# Mutations in an antibody Fv directed at an acyl carrier protein

The target was an acyl carrier protein from Bacillota. Its site centered on a largely acidic stretch running from a helix into a loop, together with residues near both ends of the chain.

Target sequence: MTKMIKSEQIVEIIEEVIGVKIDDYSMKPMSKGLDSLAILKLVTFFEDRFGIEIDDEDLTAENMSSVNAIINMVKKYDSEE

Starting Fv: VH: EVQLQQSGPELVQPGASVKISCKTSGYKFTHYKMHWVKQSHGKSLEWIGGIGTKRETTSYKQSFKDKATLTVDKSSSTAYMELNSLTSEDSAVYYCATGRFDYWGQGTLVTVSA VL: DILLTQSPAILSVSPGERVSFSCRASQSISNSLHWFQQRINGSPRLLIEYLYGSASGIPSRFSGSGSGTDFTLTINSVESEDIADYYCQQVHGQIRTFGSGTKLEIK

Predicted starting complex, target first:
């Protein structure tokens, strides 16, 4: 059985990377410090925490456009039937 | 549902090599890393190393860097571990486990005969 | 490498008793600690991930606690099916380390 990846866990990692408390999941992290280098750090943290490999094809501006978009991208890898 | 099916037991001579398979089903193989773990009789678990199943990048515990080689075949959703230059100290049960350690294979017994 | 020290090597308790397993890390690993159960002839089974997170299907009598370097797995009321070896594992960074294990015996 696969453990579910929780939205709260994803948000905590985003907060750690950009140094900003997140109360509104529609906020735009790229306007609050999520630059190209921070995105690479964020992906490394997700992969280490959740034991996954995020495809480079998922690292798009659209998927990084809001906290919700990041959550949805990461939950793609939470494959339980 | 999720299954990690390992190859069967191996009885081998000292100095030989063995390649253990771990065939997966029930999840997307390239989404999760794969780890390998050694357990000698009556002893603790030892992490050998892990492999990214998409990028095929490996990490190894220092003591296994010259002993084990981790590979994958994406087309068959199968991970492999090859152990070289076998000695009696390599006799153990070897497990594969998914990157969250939530699914484990049944184990493969390797016995290196005297 | 980060060393994990489990103590004691053997715990012997009566059915229904509360039991605690100790795991000490050689350096702070934050909450990056897992607990596993391994019954005789079985594969390891994940019990607790990241210190507090119960794995799917794990009975509520199992819980994790601790901080930084000192970690505890607790069984509130031990049942006969809990006879097993118990291991901690650190997942801080890329290298993984297991503790030496604690054997649970039921009197």

All structures and changes in binding described here were computed, not measured. Binder residues carry the prefix H: (heavy chain) or L: (light chain) and are numbered sequentially along each chain; unprefixed residues belong to the target.

In the starting design, H:His31 and H:Lys33 of CDR-H1 made backbone-to-backbone hydrogen bonds with Glu53 and Gly51. Salt bridges joined H:Lys33 to Asp48, H:Lys54 to Asp55, and H:Arg55 to Glu47 and Glu53. The light chain touched Arg49 through L:Tyr50. Each candidate was built on and compared with the reference, the best design up to that point.

## H:R55G/L:G53A/L:A55P

Per the model, binding after H:R55G/L:G53A/L:A55P moved neither up nor down. Glycine at H:55, in CDR-H2, kept the backbone hydrogen bond to Glu53 but lost both salt bridges and a bond to the Ile54 backbone. In CDR-L2, L:Pro55 gained packing against Met4, possibly offsetting the loss, while L:Ala53 made no stable contact.

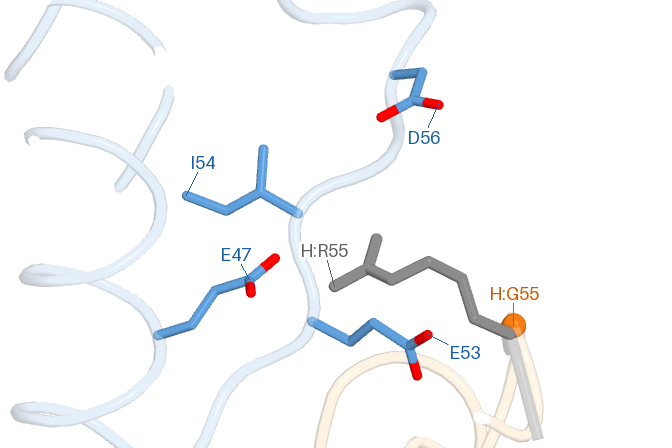
H:R55G, with the old side chain in gray, the new one in orange and target residues Glu47, Glu53, Ile54 and Asp56 in blue. Each close-up shows one of several predicted models, with close polar atoms joined by dashes; the text goes by what most predictions agree on, which may be fewer bonds.

## H:R55Q/H:D102L

The prediction marked H:R55Q/H:D102L as probably a worse binder. H:Arg55 had paired with two glutamates, whereas H:Asp102 in CDR-H3 had only grazed Lys3. The candidate could not be placed reliably on the target. Lost charge pairing may have contributed, although the preceding candidate had tolerated it.

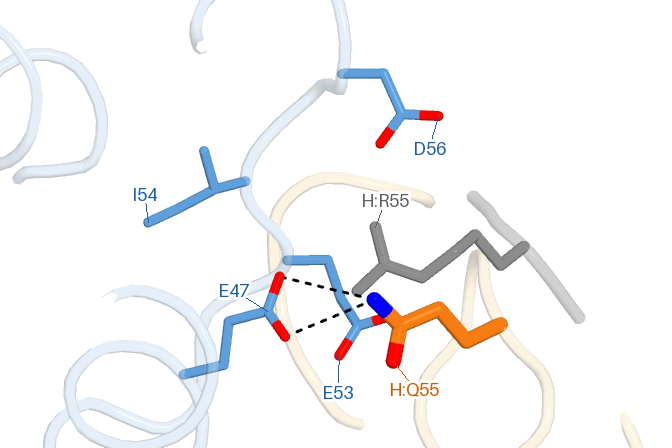
H:R55Q with target residues Glu47, Glu53, Ile54 and Asp56.

## L:E49D/L:S54A

Put simply, L:E49D/L:S54A was predicted to leave the Fv binding much as before. Neither original residue had engaged the target steadily. L:Asp49, in the framework, formed a salt bridge with Lys3, while L:Ala54 remained uninvolved. Nearby, L:Leu51 settled against Gln9 and Phe50, and L:Tyr52 against Met4. Why these additions brought no benefit was unclear.

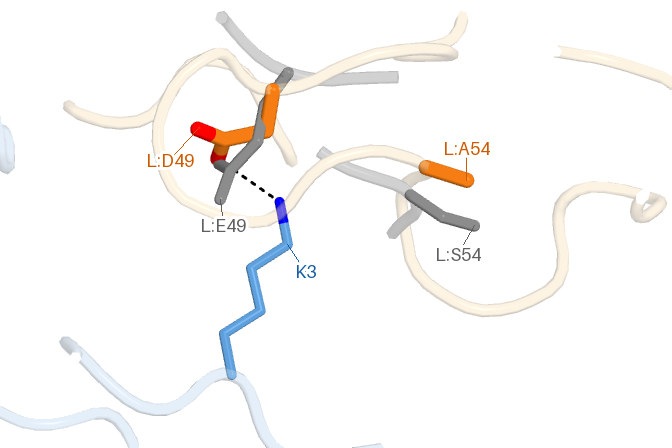
L:E49D/L:S54A with target residue Lys3.

## H:H31N/H:R100D

By the model's reckoning, H:H31N/H:R100D bound more strongly than the reference and replaced it. H:Asn31 kept the histidine's contacts with Glu53 and Tyr77 and added a hydrogen bond to the Tyr77 backbone, while H:Tyr32 lost its own bond there. In CDR-H3, H:Arg100 had lain against Lys3 and Phe50; aspartate touched only Lys3. Removing a positive charge beside that lysine plausibly helped, but neither mutation was tested alone.

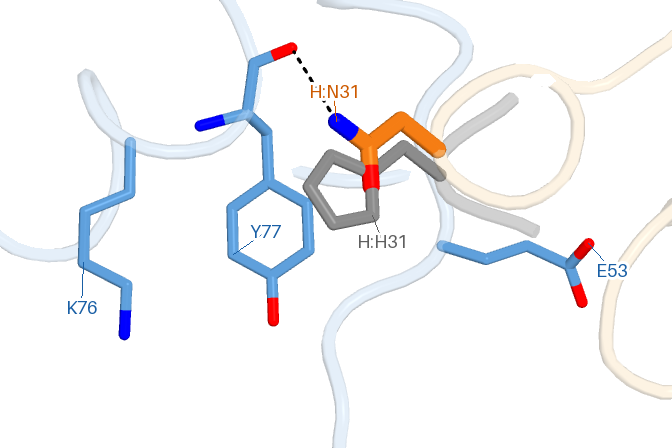
H:H31N with target residues Glu53, Lys76 and Tyr77.

## H:Y32F/L:H92Y

Modelled binding moved downward after H:Y32F/L:H92Y. H:Tyr32 had rested against Gly51 and Ile52, and phenylalanine, lacking the hydroxyl, retained only Ile52. Position L:92 in CDR-L3 made no lasting contact as either histidine or tyrosine. So small a difference did not clearly explain the decline.

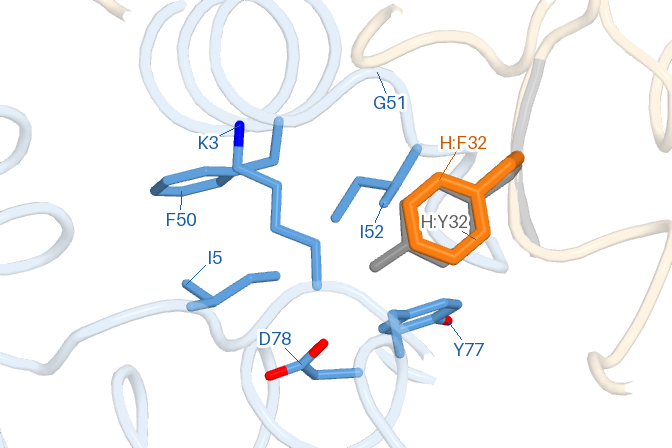
H:Y32F with target residues including Phe50, Gly51, Ile52 and Tyr77.

## H:N31V/H:K33S/L:S56Y

The prediction marked H:N31V/H:K33S/L:S56Y as probably a far worse binder. No dependable complex emerged. Valine could not supply the side-chain hydrogen bond of H:Asn31 to Tyr77, nor serine the salt bridge of H:Lys33 to Asp48. Tyrosine added bulk in CDR-L2, where L:Ser56 had only brushed Thr2. The damage could not be assigned to any one mutation.

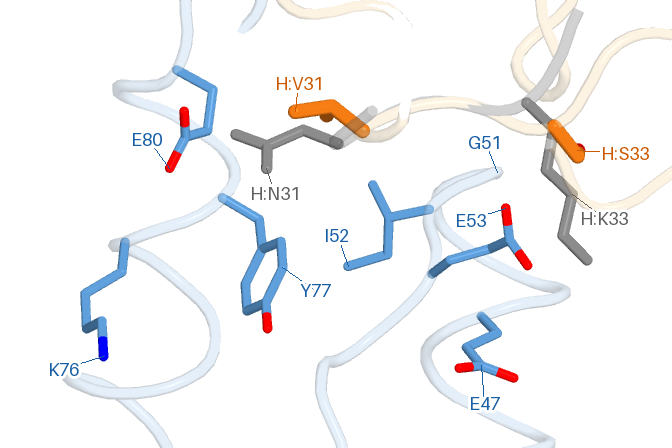
H:N31V/H:K33S with target residues including Glu47, Gly51, Glu53 and Tyr77.

## H:Y32F/H:D100N

In short, H:Y32F/H:D100N was expected to hold the target about as tightly as the reference. H:Phe32 again kept Ile52 and lost Gly51. H:Asn100 exchanged the aspartate's Lys3 contact for packing against Phe50 and a hydrogen bond to the Arg49 backbone. A negative charge therefore appeared unnecessary at H:100.

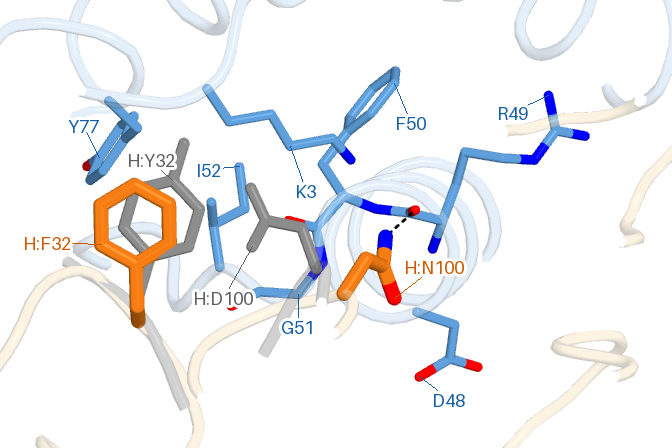
H:Y32F/H:D100N with target residues including Lys3, Arg49, Phe50 and Ile52.

## H:Y32N/H:Y103A

The model rated H:Y32N/H:Y103A about as good a binder as the reference. The smaller H:Asn32 only skimmed Gly51, Ile52 and Ser79, H:Ala103 in CDR-H3 gave up Met1, and H:Asn31 lost its bond to Tyr77. New contacts may have compensated: H:Val2 met Thr2, H:Lys33 met Ile52, and H:Asp102 bonded to the Lys3 backbone.

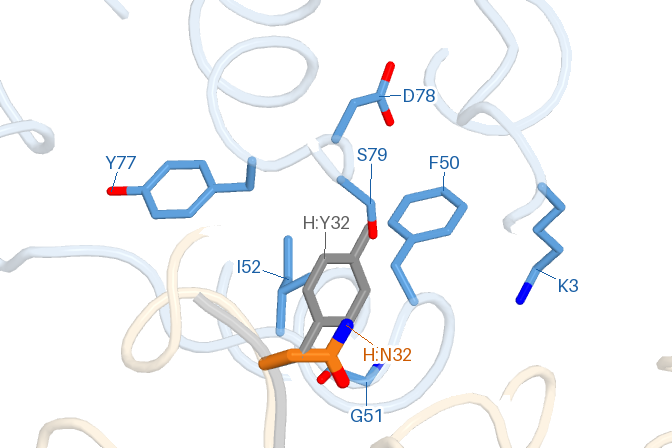
H:Y32N with target residues including Gly51, Ile52, Tyr77 and Ser79.

## H:Y27F/H:R55N

Per the model, binding fell steeply after H:Y27F/H:R55N, and the bound arrangement was uncertain. H:Tyr27 in CDR-H1 had made only glancing contact with Glu81, so the salt bridges of H:Arg55 seemed the larger sacrifice. Their loss was an incomplete explanation, however, because glycine had been tolerated there alongside other mutations.

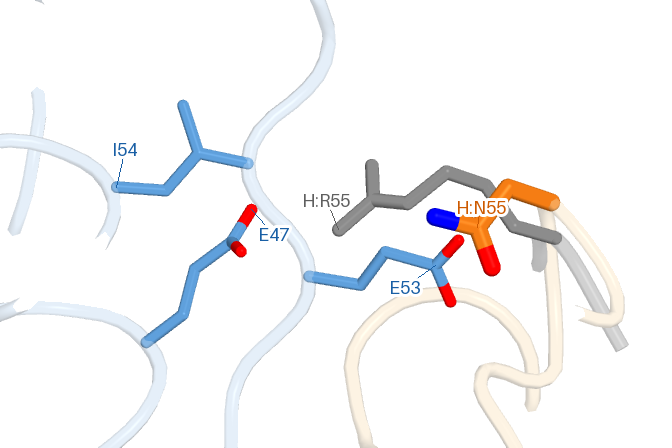
H:R55N with target residues Glu47, Glu53 and Ile54.

## L:V91N/L:H92Y/L:Q94A

The prediction marked L:V91N/L:H92Y/L:Q94A as probably a better binder, and it became the reference. None of these CDR-L3 positions had previously held a steady contact. Now L:Asn91 bonded to the Arg49 backbone, and the L:Ala94 backbone to Asp48. L:Tyr92 hydrogen-bonded to Glu16 and engaged Arg49 through both packing and its own backbone. Elsewhere, L:Asn31 bonded to Glu12, L:Ser32 bonded to Arg49, and L:Tyr50 lay against Gln9.

L:Tyr92 had made no such contacts when paired with H:Y32F, which suggested that its mutated neighbors helped seat the loop against the helix.

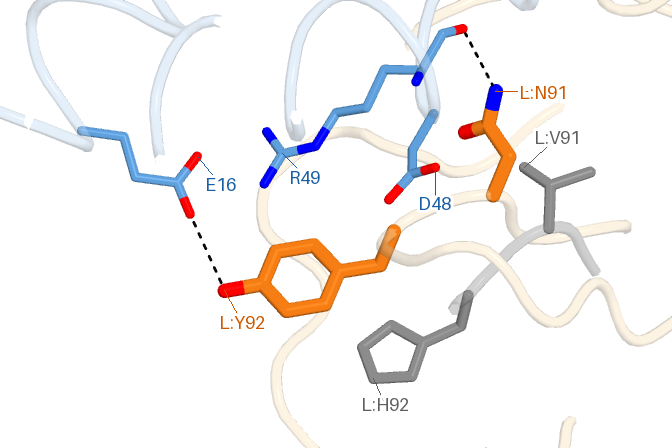
L:V91N/L:H92Y with target residues Glu16, Asp48 and Arg49.

## L:G93V/L:R96Y

Put simply, L:G93V/L:R96Y left the predicted grip on the target about the same. Tyrosine at L:96 preserved the arginine's hydrogen bond to the Asp48 backbone, which may explain the tolerance. L:Val93 lost the glycine's faint contact with Asp48, while Arg49 lost its bond with L:Ser32 and its packing with L:Tyr50.

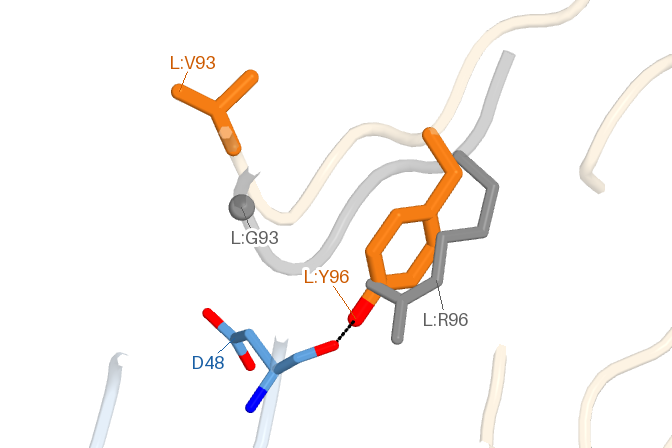
L:G93V/L:R96Y with target residue Asp48.

## H:K33L/H:T53P

By the model's reckoning, H:K33L/H:T53P was a stronger binder, and both mutations were carried forward. H:Leu33 kept the backbone bond and packing with Gly51 but surrendered the Asp48 salt bridge and contacts with Glu47 and Glu53. H:Pro53 in CDR-H2, having no amide hydrogen, lost the threonine's backbone bond to Glu53. L:Asn91 gained a bond to the Asp48 backbone, whereas H:Asn31 lost its bond to Tyr77, L:Ser32 its bond to Arg49, and L:Tyr50 its packing against Arg49.

These contacts did not account for the improvement. Proline may have stiffened the loop, or leucine may have been less costly to bury than lysine.

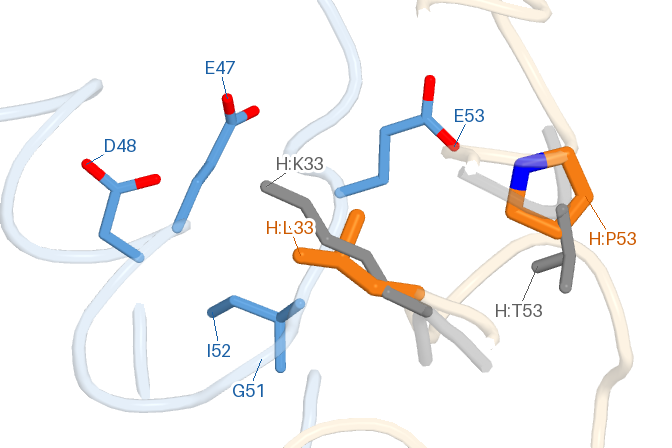
H:K33L/H:T53P with target residues Glu47, Asp48, Gly51, Ile52 and Glu53.

## H:Y32F/L:G53Q

Computed binding stayed roughly level after H:Y32F/L:G53Q. H:Phe32 remained against Ile52 but lacked the hydrogen bond that tyrosine made to the Tyr77 backbone in this reference. L:Gln53 reached the target where glycine had not, touching Lys6 and bonding to Gln9. The effects may have been small or may have cancelled.

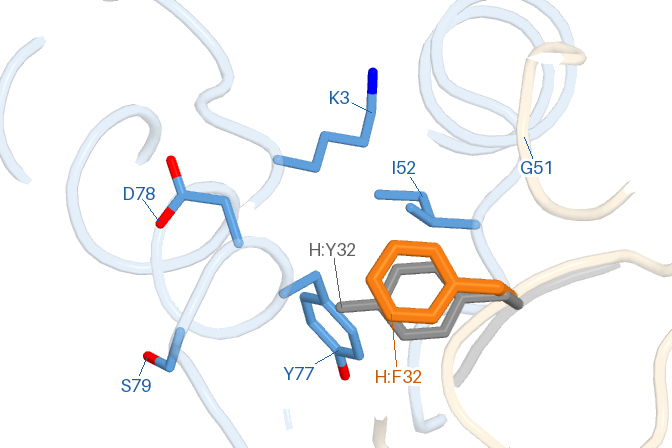
H:Y32F with target residues including Gly51, Ile52 and Tyr77.

## H:K54R/H:D100I

The prediction marked H:K54R/H:D100I as probably a better binder, making it the new reference. H:Arg54 preserved most of the lysine's contacts, including the Asp55 salt bridge, but lost a bond to the Glu53 backbone. H:Ile100 traded the salt bridge that aspartate had by then formed with Lys3 for packing against Phe50. L:Asn31 lost its bond to Glu12. Matching an aliphatic side chain to an aromatic ring was a plausible source of the gain, although it was not separated from H:K54R.

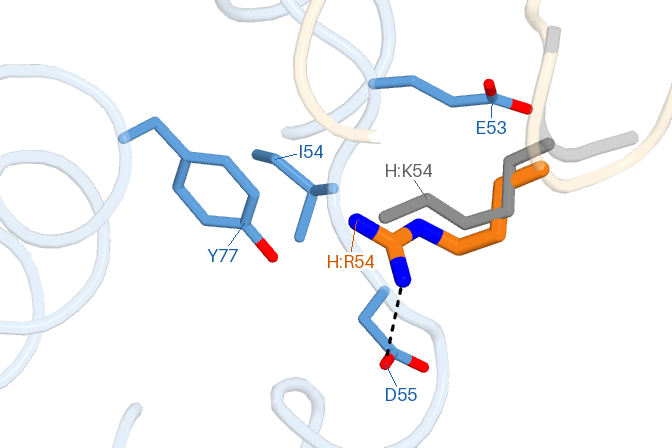
H:K54R with target residues Glu53, Ile54, Asp55 and Tyr77.

## H:Y32F/L:G53Q/L:R96Q

In plain terms, H:Y32F/L:G53Q/L:R96Q was predicted to bind about as tightly as the reference. H:Phe32 again kept Ile52 and lost the Tyr77 bond. L:Gln96 abandoned the arginine's salt bridge, hydrogen bond and packing with Asp48. In possible compensation, L:Gln53 lay against Lys6 and bonded to it, and L:Asn31 regained Glu12.

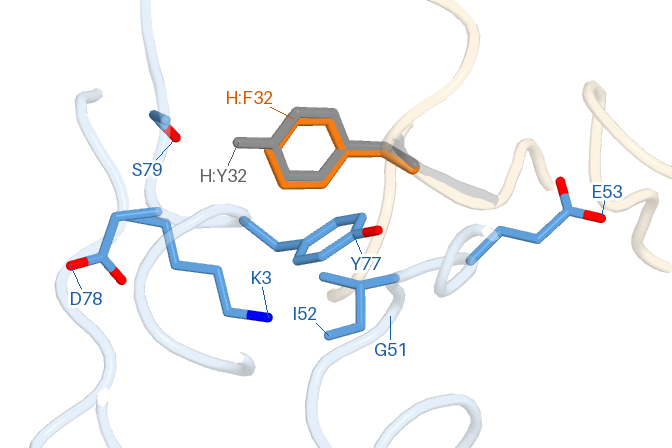
H:Y32F with target residues including Gly51, Ile52, Glu53 and Tyr77.

## L:G53Q/L:R96Q

By the model's estimate, L:G53Q/L:R96Q was about as good a binder as the reference. The light chain repeated its exchange, losing Asp48 at L:96 while gaining Lys6 and Glu12. This candidate differed from the previous one only in retaining H:Tyr32, so that hydroxyl appeared to matter little in this background.

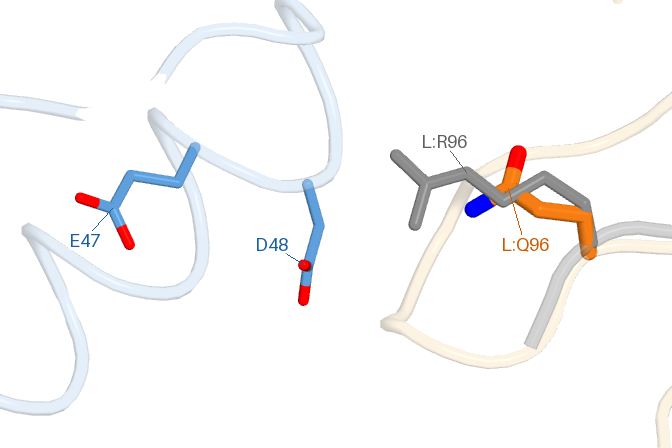
L:R96Q with target residues Glu47 and Asp48.

## H:N31W/L:G93N

Per the model, binding neither rose nor fell appreciably after H:N31W/L:G93N. H:Trp31 kept the backbone bond with Glu53 and extended its packing from Tyr77 to Lys76. L:Asn93, like glycine, scarcely reached Asp48. Position H:31 evidently had room for a large ring, with no clear advantage in this pairing.

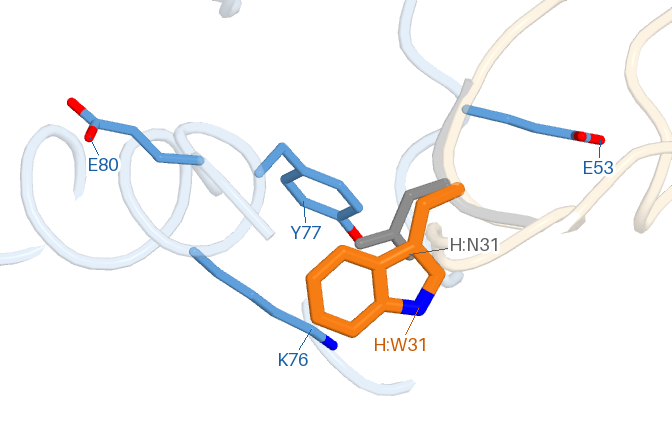
H:N31W with target residues Glu53, Lys76, Tyr77 and Glu80.

## The resulting design

The best design was the reference established by H:K54R/H:D100I. Relative to the start, it carried H:H31N/H:K33L/H:T53P/H:K54R/H:R100I and L:V91N/L:H92Y/L:Q94A. It was predicted to bind far better than the starting Fv, with a confidently modelled interface.

Final Fv: VH: EVQLQQSGPELVQPGASVKISCKTSGYKFTNYLMHWVKQSHGKSLEWIGGIGPRRETTSYKQSFKDKATLTVDKSSSTAYMELNSLTSEDSAVYYCATGIFDYWGQGTLVTVSA VL: DILLTQSPAILSVSPGERVSFSCRASQSISNSLHWFQQRINGSPRLLIEYLYGSASGIPSRFSGSGSGTDFTLTINSVESEDIADYYCQQNYGAIRTFGSGTKLEIK

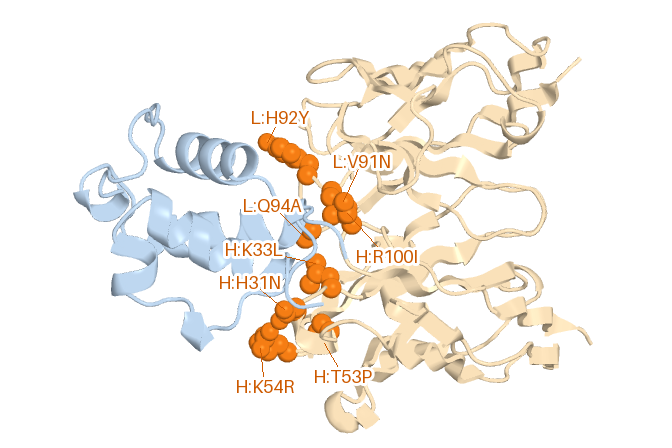
The final complex, with the target in pale blue, the binder in pale orange and side chains that differ from the start as orange spheres.

## What the predictions favored

The predictions favored a binder whose CDR-H1 backbone, at H:31 and H:33, paired with Glu53 and Gly51, with basic side chains at H:54 and H:55 facing Glu47, Glu53, Asp55 and Asp56. Around this core, the preferred combinations included asparagine at H:31 against Tyr77, leucine at H:33 against Gly51 and Ile52, proline at H:53, and isoleucine at H:100 against Phe50. In the light chain, L:Asn91, L:Tyr92 and L:Ala94 were favored as a set beside Asp48 and Arg49, with L:Tyr50 contacting Gln9, Arg49 and Phe50.

Positions H:32, L:53, L:93 and L:96 generally tolerated substitution, and extra contacts alone did not ensure better predicted binding. The combinations to avoid were those containing glutamine or asparagine at H:55, the triple H:N31V/H:K33S/L:S56Y, and H:Y32F/L:H92Y without the neighboring CDR-L3 mutations. Because every candidate carried several mutations, these preferences were firmer for combinations than for single residues.